Student: The target is a bacterial thioredoxin: MSQVASVGEGNFETEVVQASEVVVVDFWAEWCSPCKMLSPVLDKVASRYEGKLKVVKCNIDENNDIAAKYAIYSIPNLVFFRDGQVVNQAVGYMGEAQLAAKVDEVLES

The starting antibody Fv is: VH: EVQLQQSGAELVKPGASVKISCKASGYTFTKYFMNWVKQSRGKSLEWIGYIYPDIGKTNYNQRFKGKATLTVDKSSSTAYIQLNSLTSEDSAVYYCARLDRRLMGAFGYWGQGTSVTVSS VL: DIVMTQTTSSLSASLGDRVTISCRASQDISGYLNWYQQKPDGTVKLLLYYADHLESGVPSRFSGSGSGTDYSLTISNLEPEDIATYYCQQSYRLPFTFGGGTKLEIK

Folding the sequences together gives this model.
Amino acid sequence: MSQVASVGEGNFETEVVQASEVVVVDFWAEWCSPCKMLSPVLDKVASRYEGKLKVVKCNIDENNDIAAKYAIYSIPNLVFFRDGQVVNQAVGYMGEAQLAAKVDEVLES
Amino acid sequence: EVQLQQSGAELVKPGASVKISCKASGYTFTKYFMNWVKQSRGKSLEWIGYIYPDIGKTNYNQRFKGKATLTVDKSSSTAYIQLNSLTSEDSAVYYCARLDRRLMGAFGYWGQGTSVTVSS
Amino acid sequence: DIVMTQTTSSLSASLGDRVTISCRASQDISGYLNWYQQKPDGTVKLLLYYADHLESGVPSRFSGSGSGTDYSLTISNLEPEDIATYYCQQSYRLPFTFGGGTKLEIK
């Protein structure tokens, strides 16, 4: 679980909102089994889309204010940012092929 | 003890509006999504939408856009649904239900339901 | 929208029986399937969430299983208070959707 960088209150603005590339934020928690299943999938997607997509994770138990700001109702929750704005969102586990298709959709829109 | 207490039954005429309340107690109102669900007689449950009270963010089932408006009063820990331009098809029992992220998005607590009857 | 189907609308069984209620989703919902009990007086409570997680205070005679598109609720050793209508609901994608319900009657 160490390849995807963590974001939180101290660096969310710089790493997500001010980023030049599209950012996907994985909202997760330690008690969430499907979040743990998604982690290796996100590692693969981060590698596959290097230079086009920035992949980070945000623990909702450690970052309640951020989770509230983005109205996270269930996890895992993948929120896509472009130029500091939410442009797409996906809730729930998905495999690498499904996630790549979603990423392609966001990058093309 | 978590409780969701809804306002009483409504008998209204076609074309009118009605506003149903759901008063929450026993938990931090602003930190949980409040959902509204419709149950017509002899039919299943339909999700209307949610509101997240902390920031007022709503999401509506497309079928209820223009029909329903979800609001909250944080100072009284009360959620509201307003139903506009009522017709006989709006006659139903309306529930509020609290969503919890730790329940993977399930509705852990429900109000007792509010019956709305639209009659000419 | 994801369509949730409970093909059995009504079920009769005897006290002490084991019953299984089925629910099918129109697409893979990855285990985001919840079960609710609605008593005859209209009160609703959560029984199970995330397919097989038992909610606090719910008797262990209730259990859930399934994955992908096919899910079930099992009630073992039926008791009189189990007279109710049982609904499945998916929480995978908005809009959240419910099955048509299965009414359980005890003879």

Where do they meet?

Tutor: The site spans the target's W31 to P34, I60 to P76, and V91 to Y93, with several antibody side chains gathered around Y73. Antibody residues carry VH or VL, target residues have no prefix, and numbering runs sequentially along each chain. All the structures and effects on binding here are computed predictions, not laboratory measurements.

Student: Take VH L99->P + VL S30->D + VL R93->K + VL L94->F. Both leucines rest against Y73, VL S30 grazes Y93, and VL R93 hydrogen-bonds to the V91 backbone. What happens?

Tutor: Computed binding goes down sharply, and the model finds no reliable placement for the antibody. Disturbed packing around Y73 could be responsible, but no single mutation can be blamed.

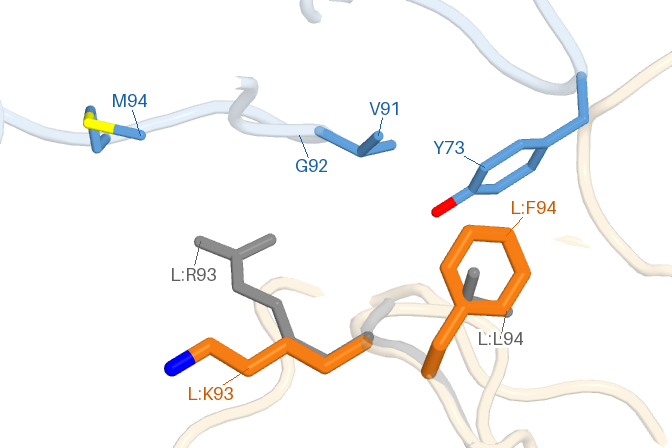
VL L94->F + VL R93->K overlaid on the earlier pose near Y73 and V91, with old side chains gray, new ones orange and target residues blue. Only one of the repeated predictions is pictured each time, with dashes for its possible hydrogen bonds; some don't hold up in repeat predictions, and the text doesn't count them.

Student: VL Y92 only brushes V91, G92 and Y93. What about VL Y92->W?

Tutor: That is predicted to impair binding. The tryptophan lies against G92, but its larger ring may be awkward to accommodate there.

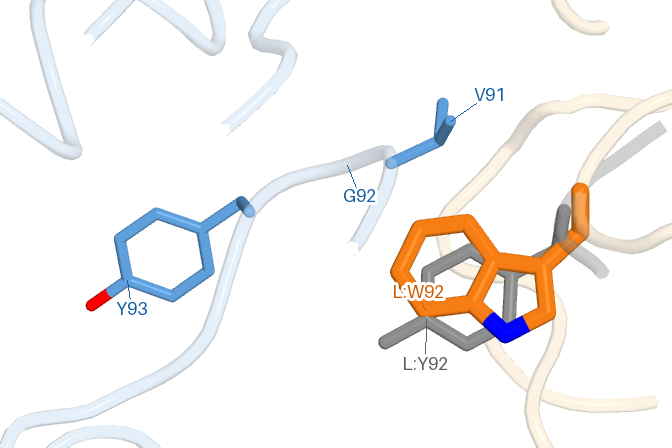
VL Y92->W beside the target's V91, G92 and Y93.

Student: And VL Y32->I + VL F96->Y? The tyrosine hydrogen-bonds to the I75 backbone and covers G92, while the phenylalanine meets Y73.

Tutor: The predicted effect is strongly negative, with no dependable pose. An isoleucine side chain cannot make that hydrogen bond, though either mutation could contribute.

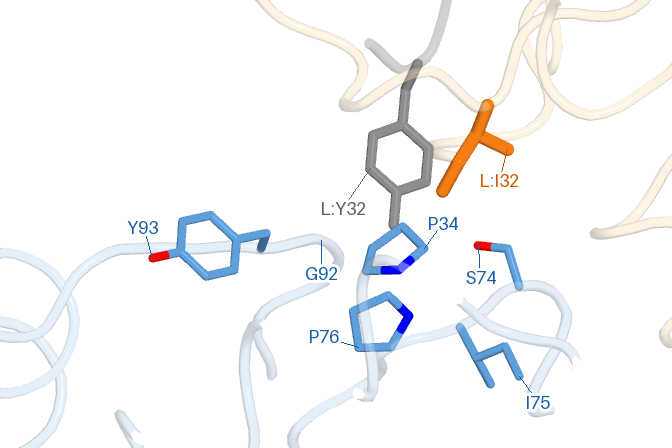
VL Y32->I near the target's S74, I75 and G92.

Student: What if the light contact with V91 to Y93 comes from leucine, through VL Y92->L?

Tutor: It is predicted to be neutral, so the parent sequence, our best so far, is still the starting one. Leucine leans on V91, and its backbone hydrogen-bonds to Y73. An aromatic ring seems unnecessary here.

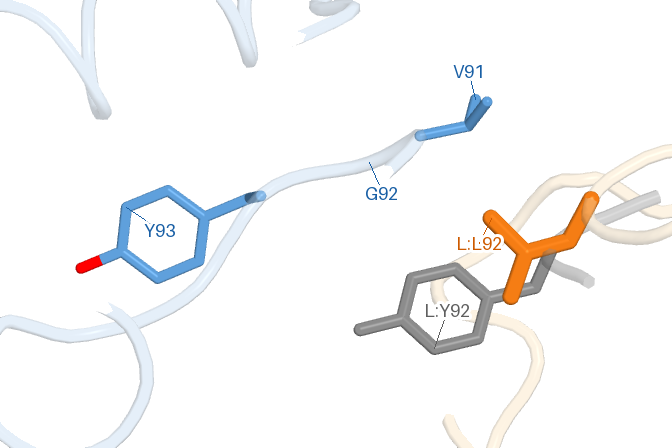
VL Y92->L beside the target's V91, G92 and Y93.

Student: VH M104 sits against P34. How does VH M104->Q fare?

Tutor: Computed binding goes up, and this candidate becomes the parent sequence. From CDR-H3, the glutamine contacts W31 and I75 and hydrogen-bonds to the I75 backbone. Its amide probably satisfies an exposed backbone group as methionine cannot. Nearby, VH G105 gains a backbone-to-backbone bond with Y73, although VL R93 loses its bond to V91.

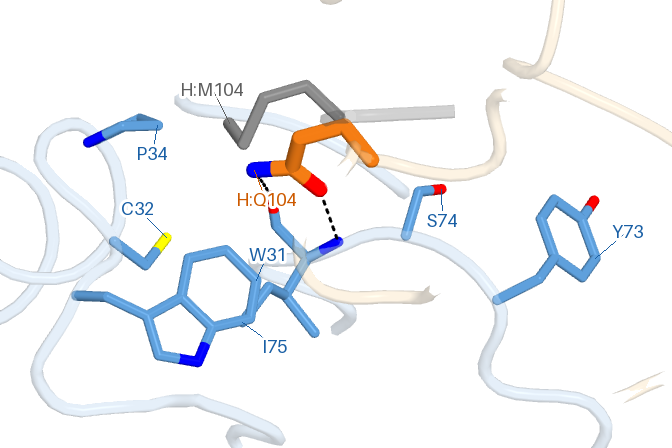
VH M104->Q among the target's W31, P34 and I75.

Student: Consider VH K31->S + VH Y52->F + VH G105->L + VL Y92->P. VH K31 grazes N64 and VH Y52 rests on A68. VH G105 and VL Y92 now both bond to Y73 through their backbones, and the latter also meets V91.

Tutor: This candidate is far less likely to bind, by the model, and has no trustworthy pose. Replacing glycine or introducing proline might distort the loops holding Y73, but the effects cannot be separated.

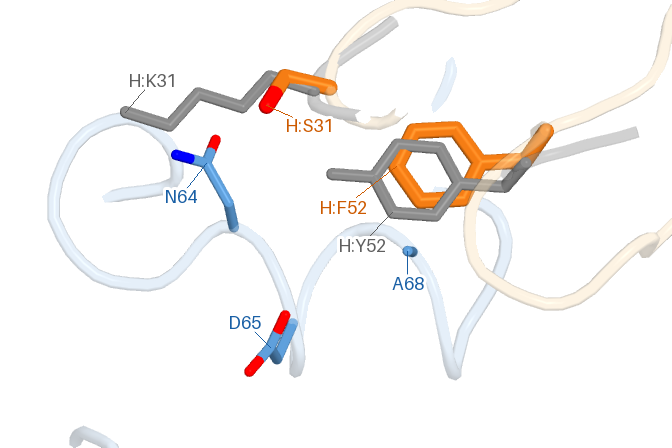
VH Y52->F + VH K31->S near the target's N64, D65 and A68.

Student: What about VH R101->S + VL F96->E? The arginine contacts I60 and Y73 and hydrogen-bonds to N64 and the I72 backbone. The phenylalanine flanks Y73.

Tutor: The pair is predicted to be highly deleterious. Serine scarcely reaches I60, the pose shifts, and VH Q104 loses its bond to I75. Glutamate touches and hydrogen-bonds to Y73, apparently too little to make up for removing two large side chains.

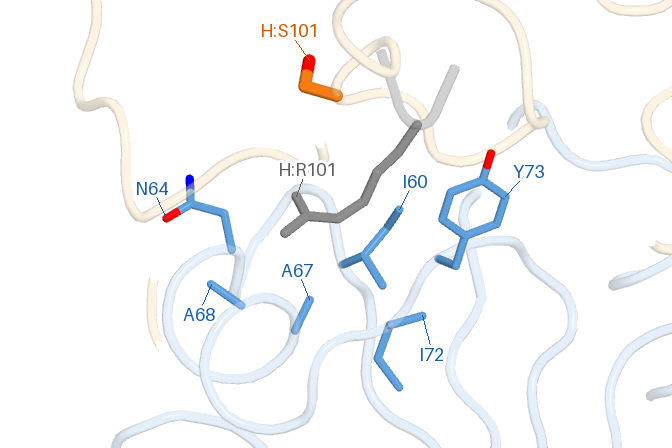
VH R101->S with the target's I60, N64, I72 and Y73.

Student: And VL F96->Y alone, changing just that ring beside Y73?

Tutor: Computed binding drops steeply. The ring still meets Y73, but VL L94 loses its backbone bond to that residue, while VH K31 and VH K57 gain bonds to N64 and K69. This spot may tolerate polar groups poorly, which would also fit the glutamate result.

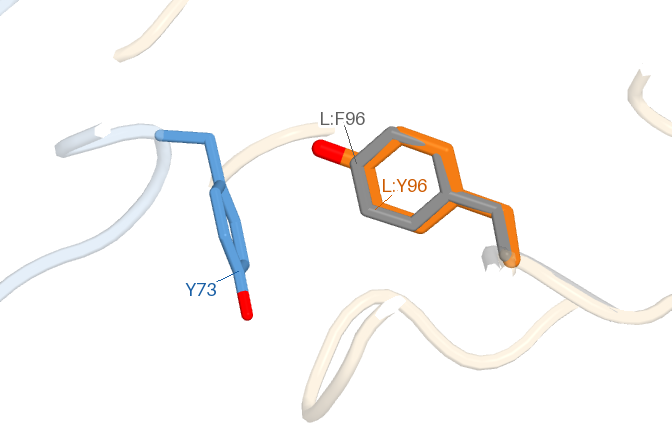
VL F96->Y next to the target's Y73.

Student: VL L94 lies against Y73 as well as making that backbone bond. What does VL L94->I do?

Tutor: Computed binding is essentially unchanged, and the parent sequence stays. Isoleucine keeps both interactions, as suits a similar hydrophobic residue, although VL Y92 loses its bond to Y73.

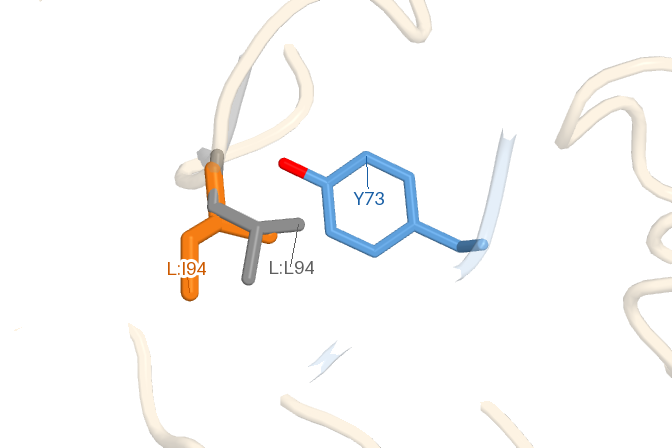
VL L94->I next to the target's Y73.

Student: Now take VH K57->F + VH R101->K + VL S91->G + VL Y92->M. VH K57 skims A68 and K69, VH R101 bonds to N64 and I72, VL S91 skims Y73 and S74, and VL Y92 engages Y73 and V91.

Tutor: The predicted effect is negative. The new lysine lies along I60, I72 and Y73 without arginine's hydrogen bonds, while contacts at the other positions change little. Those missing bonds are a plausible cause, though not an isolated one.

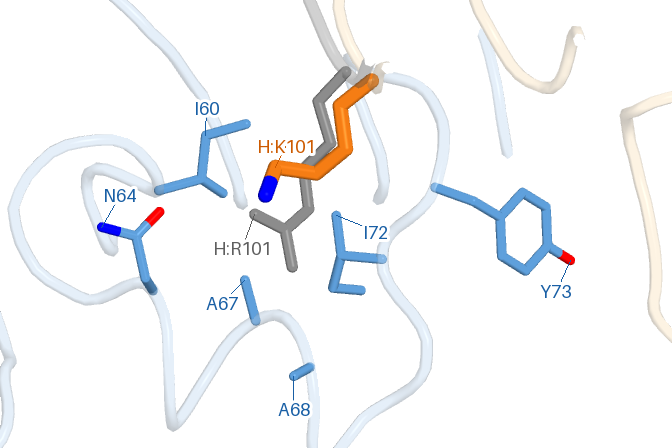
VH R101->K with the target's I60, N64, I72 and Y73.

Student: How about VH R102->G + VL S91->E? The arginine rests on W31 and forms a salt bridge with D61, and the serine lightly touches Y73 and S74.

Tutor: Together they are predicted to impair binding severely, leaving no credible pose. Uncovering W31 or pushing a charge toward Y73 could each be costly.

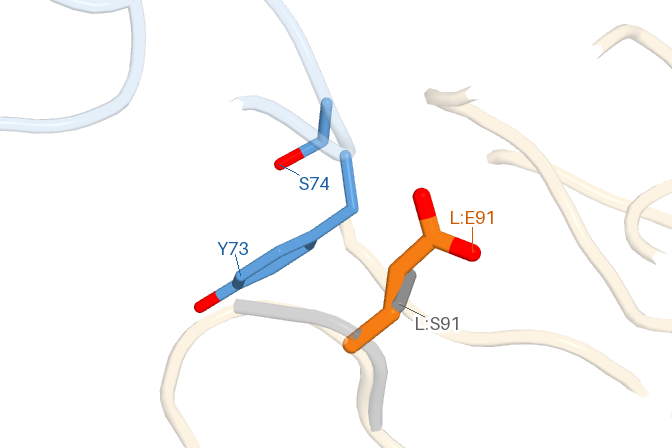
VL S91->E overlaid on the earlier pose beside the target's Y73 and S74.

Student: What of VH Y50->M + VH R102->Y + VH Q104->M + VL Y92->E? In that order, the old residues graze A71, engage W31 and D61, hold W31 and I75, and meet Y73 and V91.

Tutor: Computed binding goes down. VH Y102 keeps the W31 contact without the salt bridge, VH M104 lacks the bond to I75, and VL E92 no longer rests on V91. Undoing the glutamine probably contributes, given its earlier effect alone.

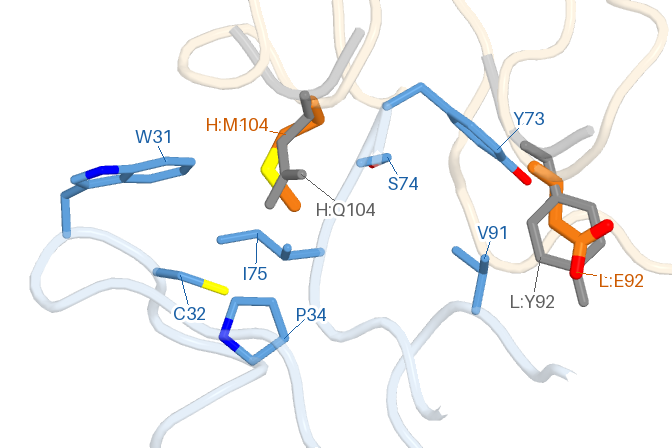
VH Q104->M + VL Y92->E near the target's W31, Y73, I75 and V91.

Student: VL R93 now only brushes Y73. Does VL R93->L matter?

Tutor: The predicted effect is neutral, and the mutation is not kept. Leucine makes the same glancing contact, suggesting that this side chain contributes little in the parent sequence.

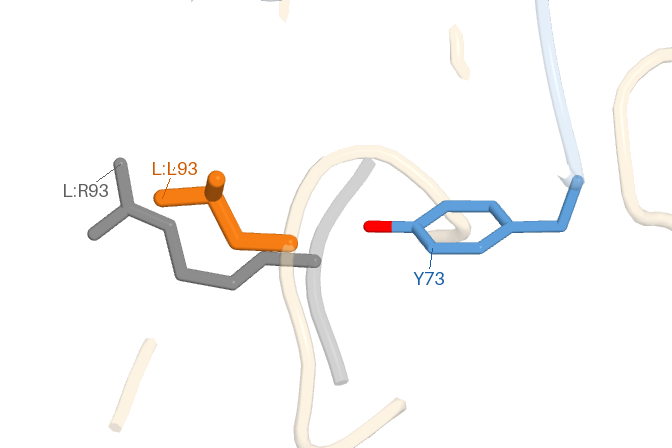
VL R93->L near the target's Y73.

Student: And VH R101->W + VH R102->K? The first arginine spans I60, N64, I72 and Y73, and the second pairs with D61 and covers W31.

Tutor: This is predicted to improve binding, and both mutations enter the parent sequence. Tryptophan fits against W31, I60, N64, A67 and Y73 while keeping the hydrogen bond to the I72 backbone. Lysine stays on W31 without the salt bridge. The indole, a broad surface with its own hydrogen-bond donor, may explain the gain, but neither mutation appears alone.

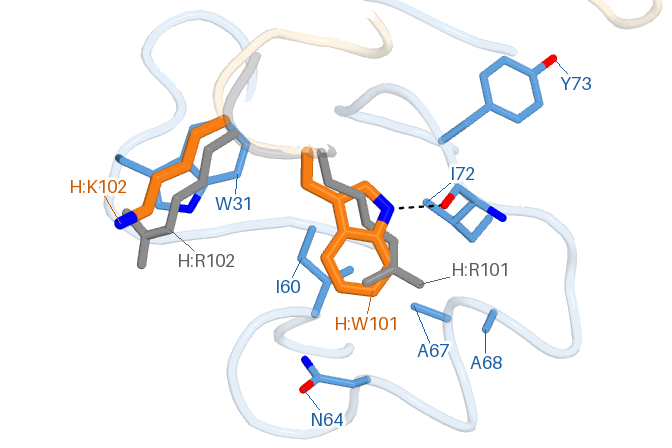
VH R101->W + VH R102->K among the target's W31, I60, N64, I72 and Y73.

Student: In CDR-H2, VH Y52 rests on A68. What follows from VH Y52->I?

Tutor: The candidate is much less likely to bind, by the model. Isoleucine reaches A68 and A71, but VH D54 and VH I55 lose their packing against D65, as does VH W101 against A67. The tyrosine may help seat its neighbours along this target helix.

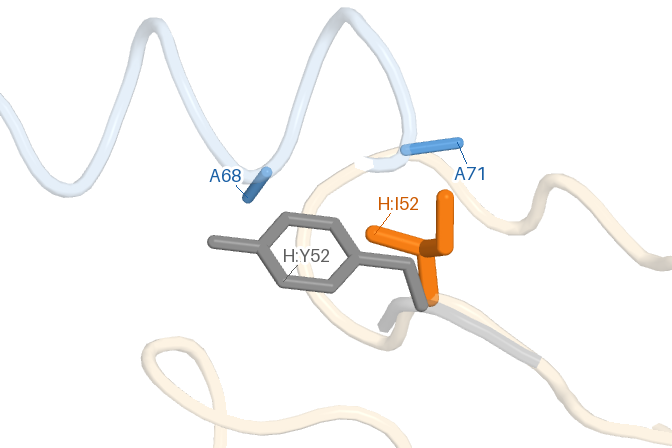
VH Y52->I near the target's A68 and A71, with the old binder overlaid on the new pose.

Student: Consider VH K57->A + VL S30->N + VL G31->F + VL R93->G. VH K57 now lies against K69, VL S30 and VL G31 have no consistent contact, and VL R93 skims Y73.

Tutor: The combination is predicted to be beneficial and becomes the parent sequence. VL N30 hydrogen-bonds to the backbone of V91 and Y93. VL F31 finds no stable partner, while VH A57 and VL G93 only graze the target. The asparagine may outweigh backbone bonds lost at S74, though the credit belongs to the whole set.

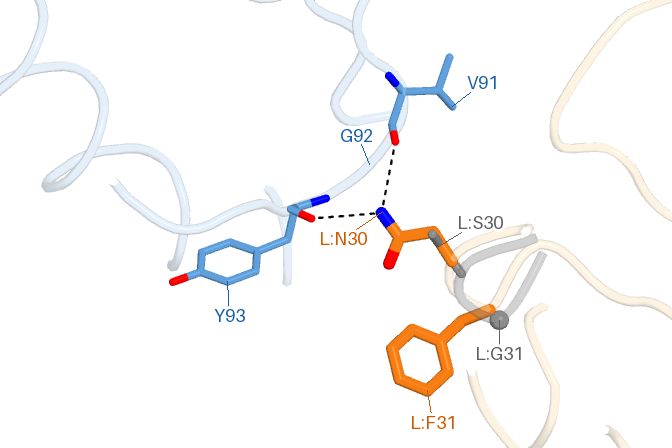
VL S30->N + VL G31->F near the target's V91, G92 and Y93.

Student: VH I55 lies across D65, A68 and K69. What about VH I55->R?

Tutor: It is predicted to be deleterious. Arginine makes no lasting contact, and VH D54 loses its packing against D65. A compact hydrophobic group seems to suit this helix face better than a long, charged one.

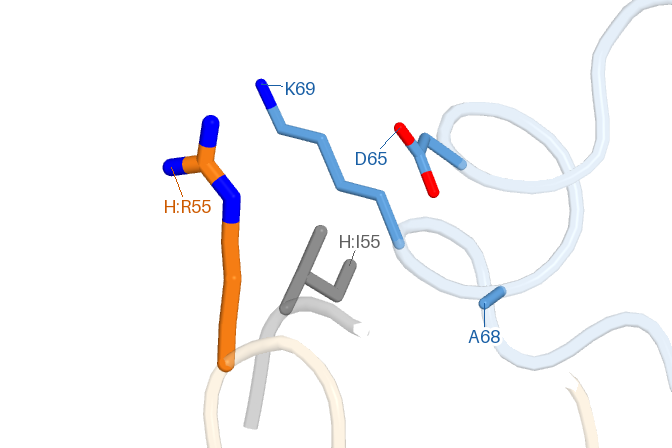
VH I55->R beside the target's D65, A68 and K69.

Student: VH G105 bonds backbone to backbone with Y73. How does VH G105->Q do?

Tutor: Computed binding falls a long way, and no convincing pose emerges. As with the candidate carrying leucine here, there may be no room for a side chain, or the loop may need glycine's flexibility.

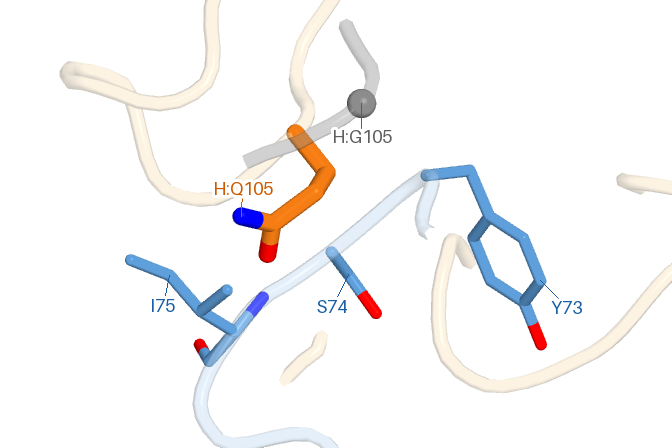
VH G105->Q near the target's Y73, S74 and I75.

Student: Which design comes out best overall?

Tutor: The one carrying VH K57->A + VH R101->W + VH R102->K + VH M104->Q + VL S30->N + VL G31->F + VL R93->G. It is predicted to bind far better than the start, with a confidently modelled interface.

Its sequence is: VH: EVQLQQSGAELVKPGASVKISCKASGYTFTKYFMNWVKQSRGKSLEWIGYIYPDIGATNYNQRFKGKATLTVDKSSSTAYIQLNSLTSEDSAVYYCARLDWKLQGAFGYWGQGTSVTVSS VL: DIVMTQTTSSLSASLGDRVTISCRASQDINFYLNWYQQKPDGTVKLLLYYADHLESGVPSRFSGSGSGTDYSLTISNLEPEDIATYYCQQSYGLPFTFGGGTKLEIK

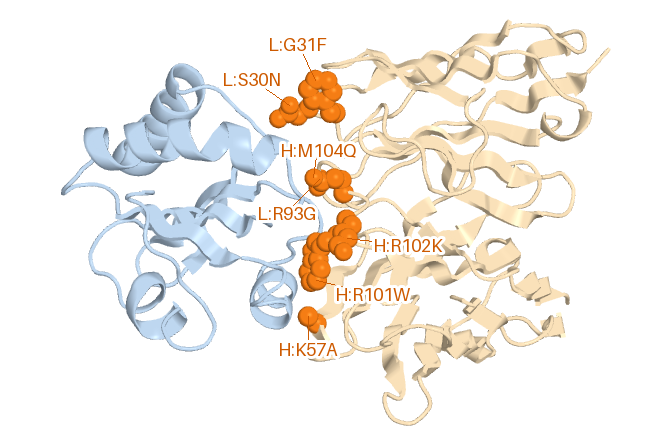
The whole final complex, with the target pale blue, the binder pale orange and side chains that differ from the start as orange spheres.

Student: So what does this target want from a binder?

Tutor: The predictions favor hydrogen bonds to its exposed backbone, combined with close nonpolar packing. In CDR-H3, that means glutamine at VH 104 for I75, glycine at VH 105 for Y73, and tryptophan at VH 101 for I72 and the surrounding surface, paired with lysine at VH 102 against W31. VL Y32 also bonds to I75, and VL N30, favored as part of a set, reaches V91 and Y93.

Around Y73, they favor the hydrophobic VH L99, phenylalanine at VL 96, and leucine or isoleucine at VL 94. Along the helix bearing A68, they favor the aromatic VH Y52 and the compact VH I55. VL 93 is permissive, and VL 92 accepts leucine as well as tyrosine.

They argue against polar groups at VL 96, tryptophan at VL 92, isoleucine at VH 52, arginine at VH 55 and bulky replacements for VH G105. Combinations that strip the hydrogen bonds from VH 101 or VH 104 are also predicted to weaken binding.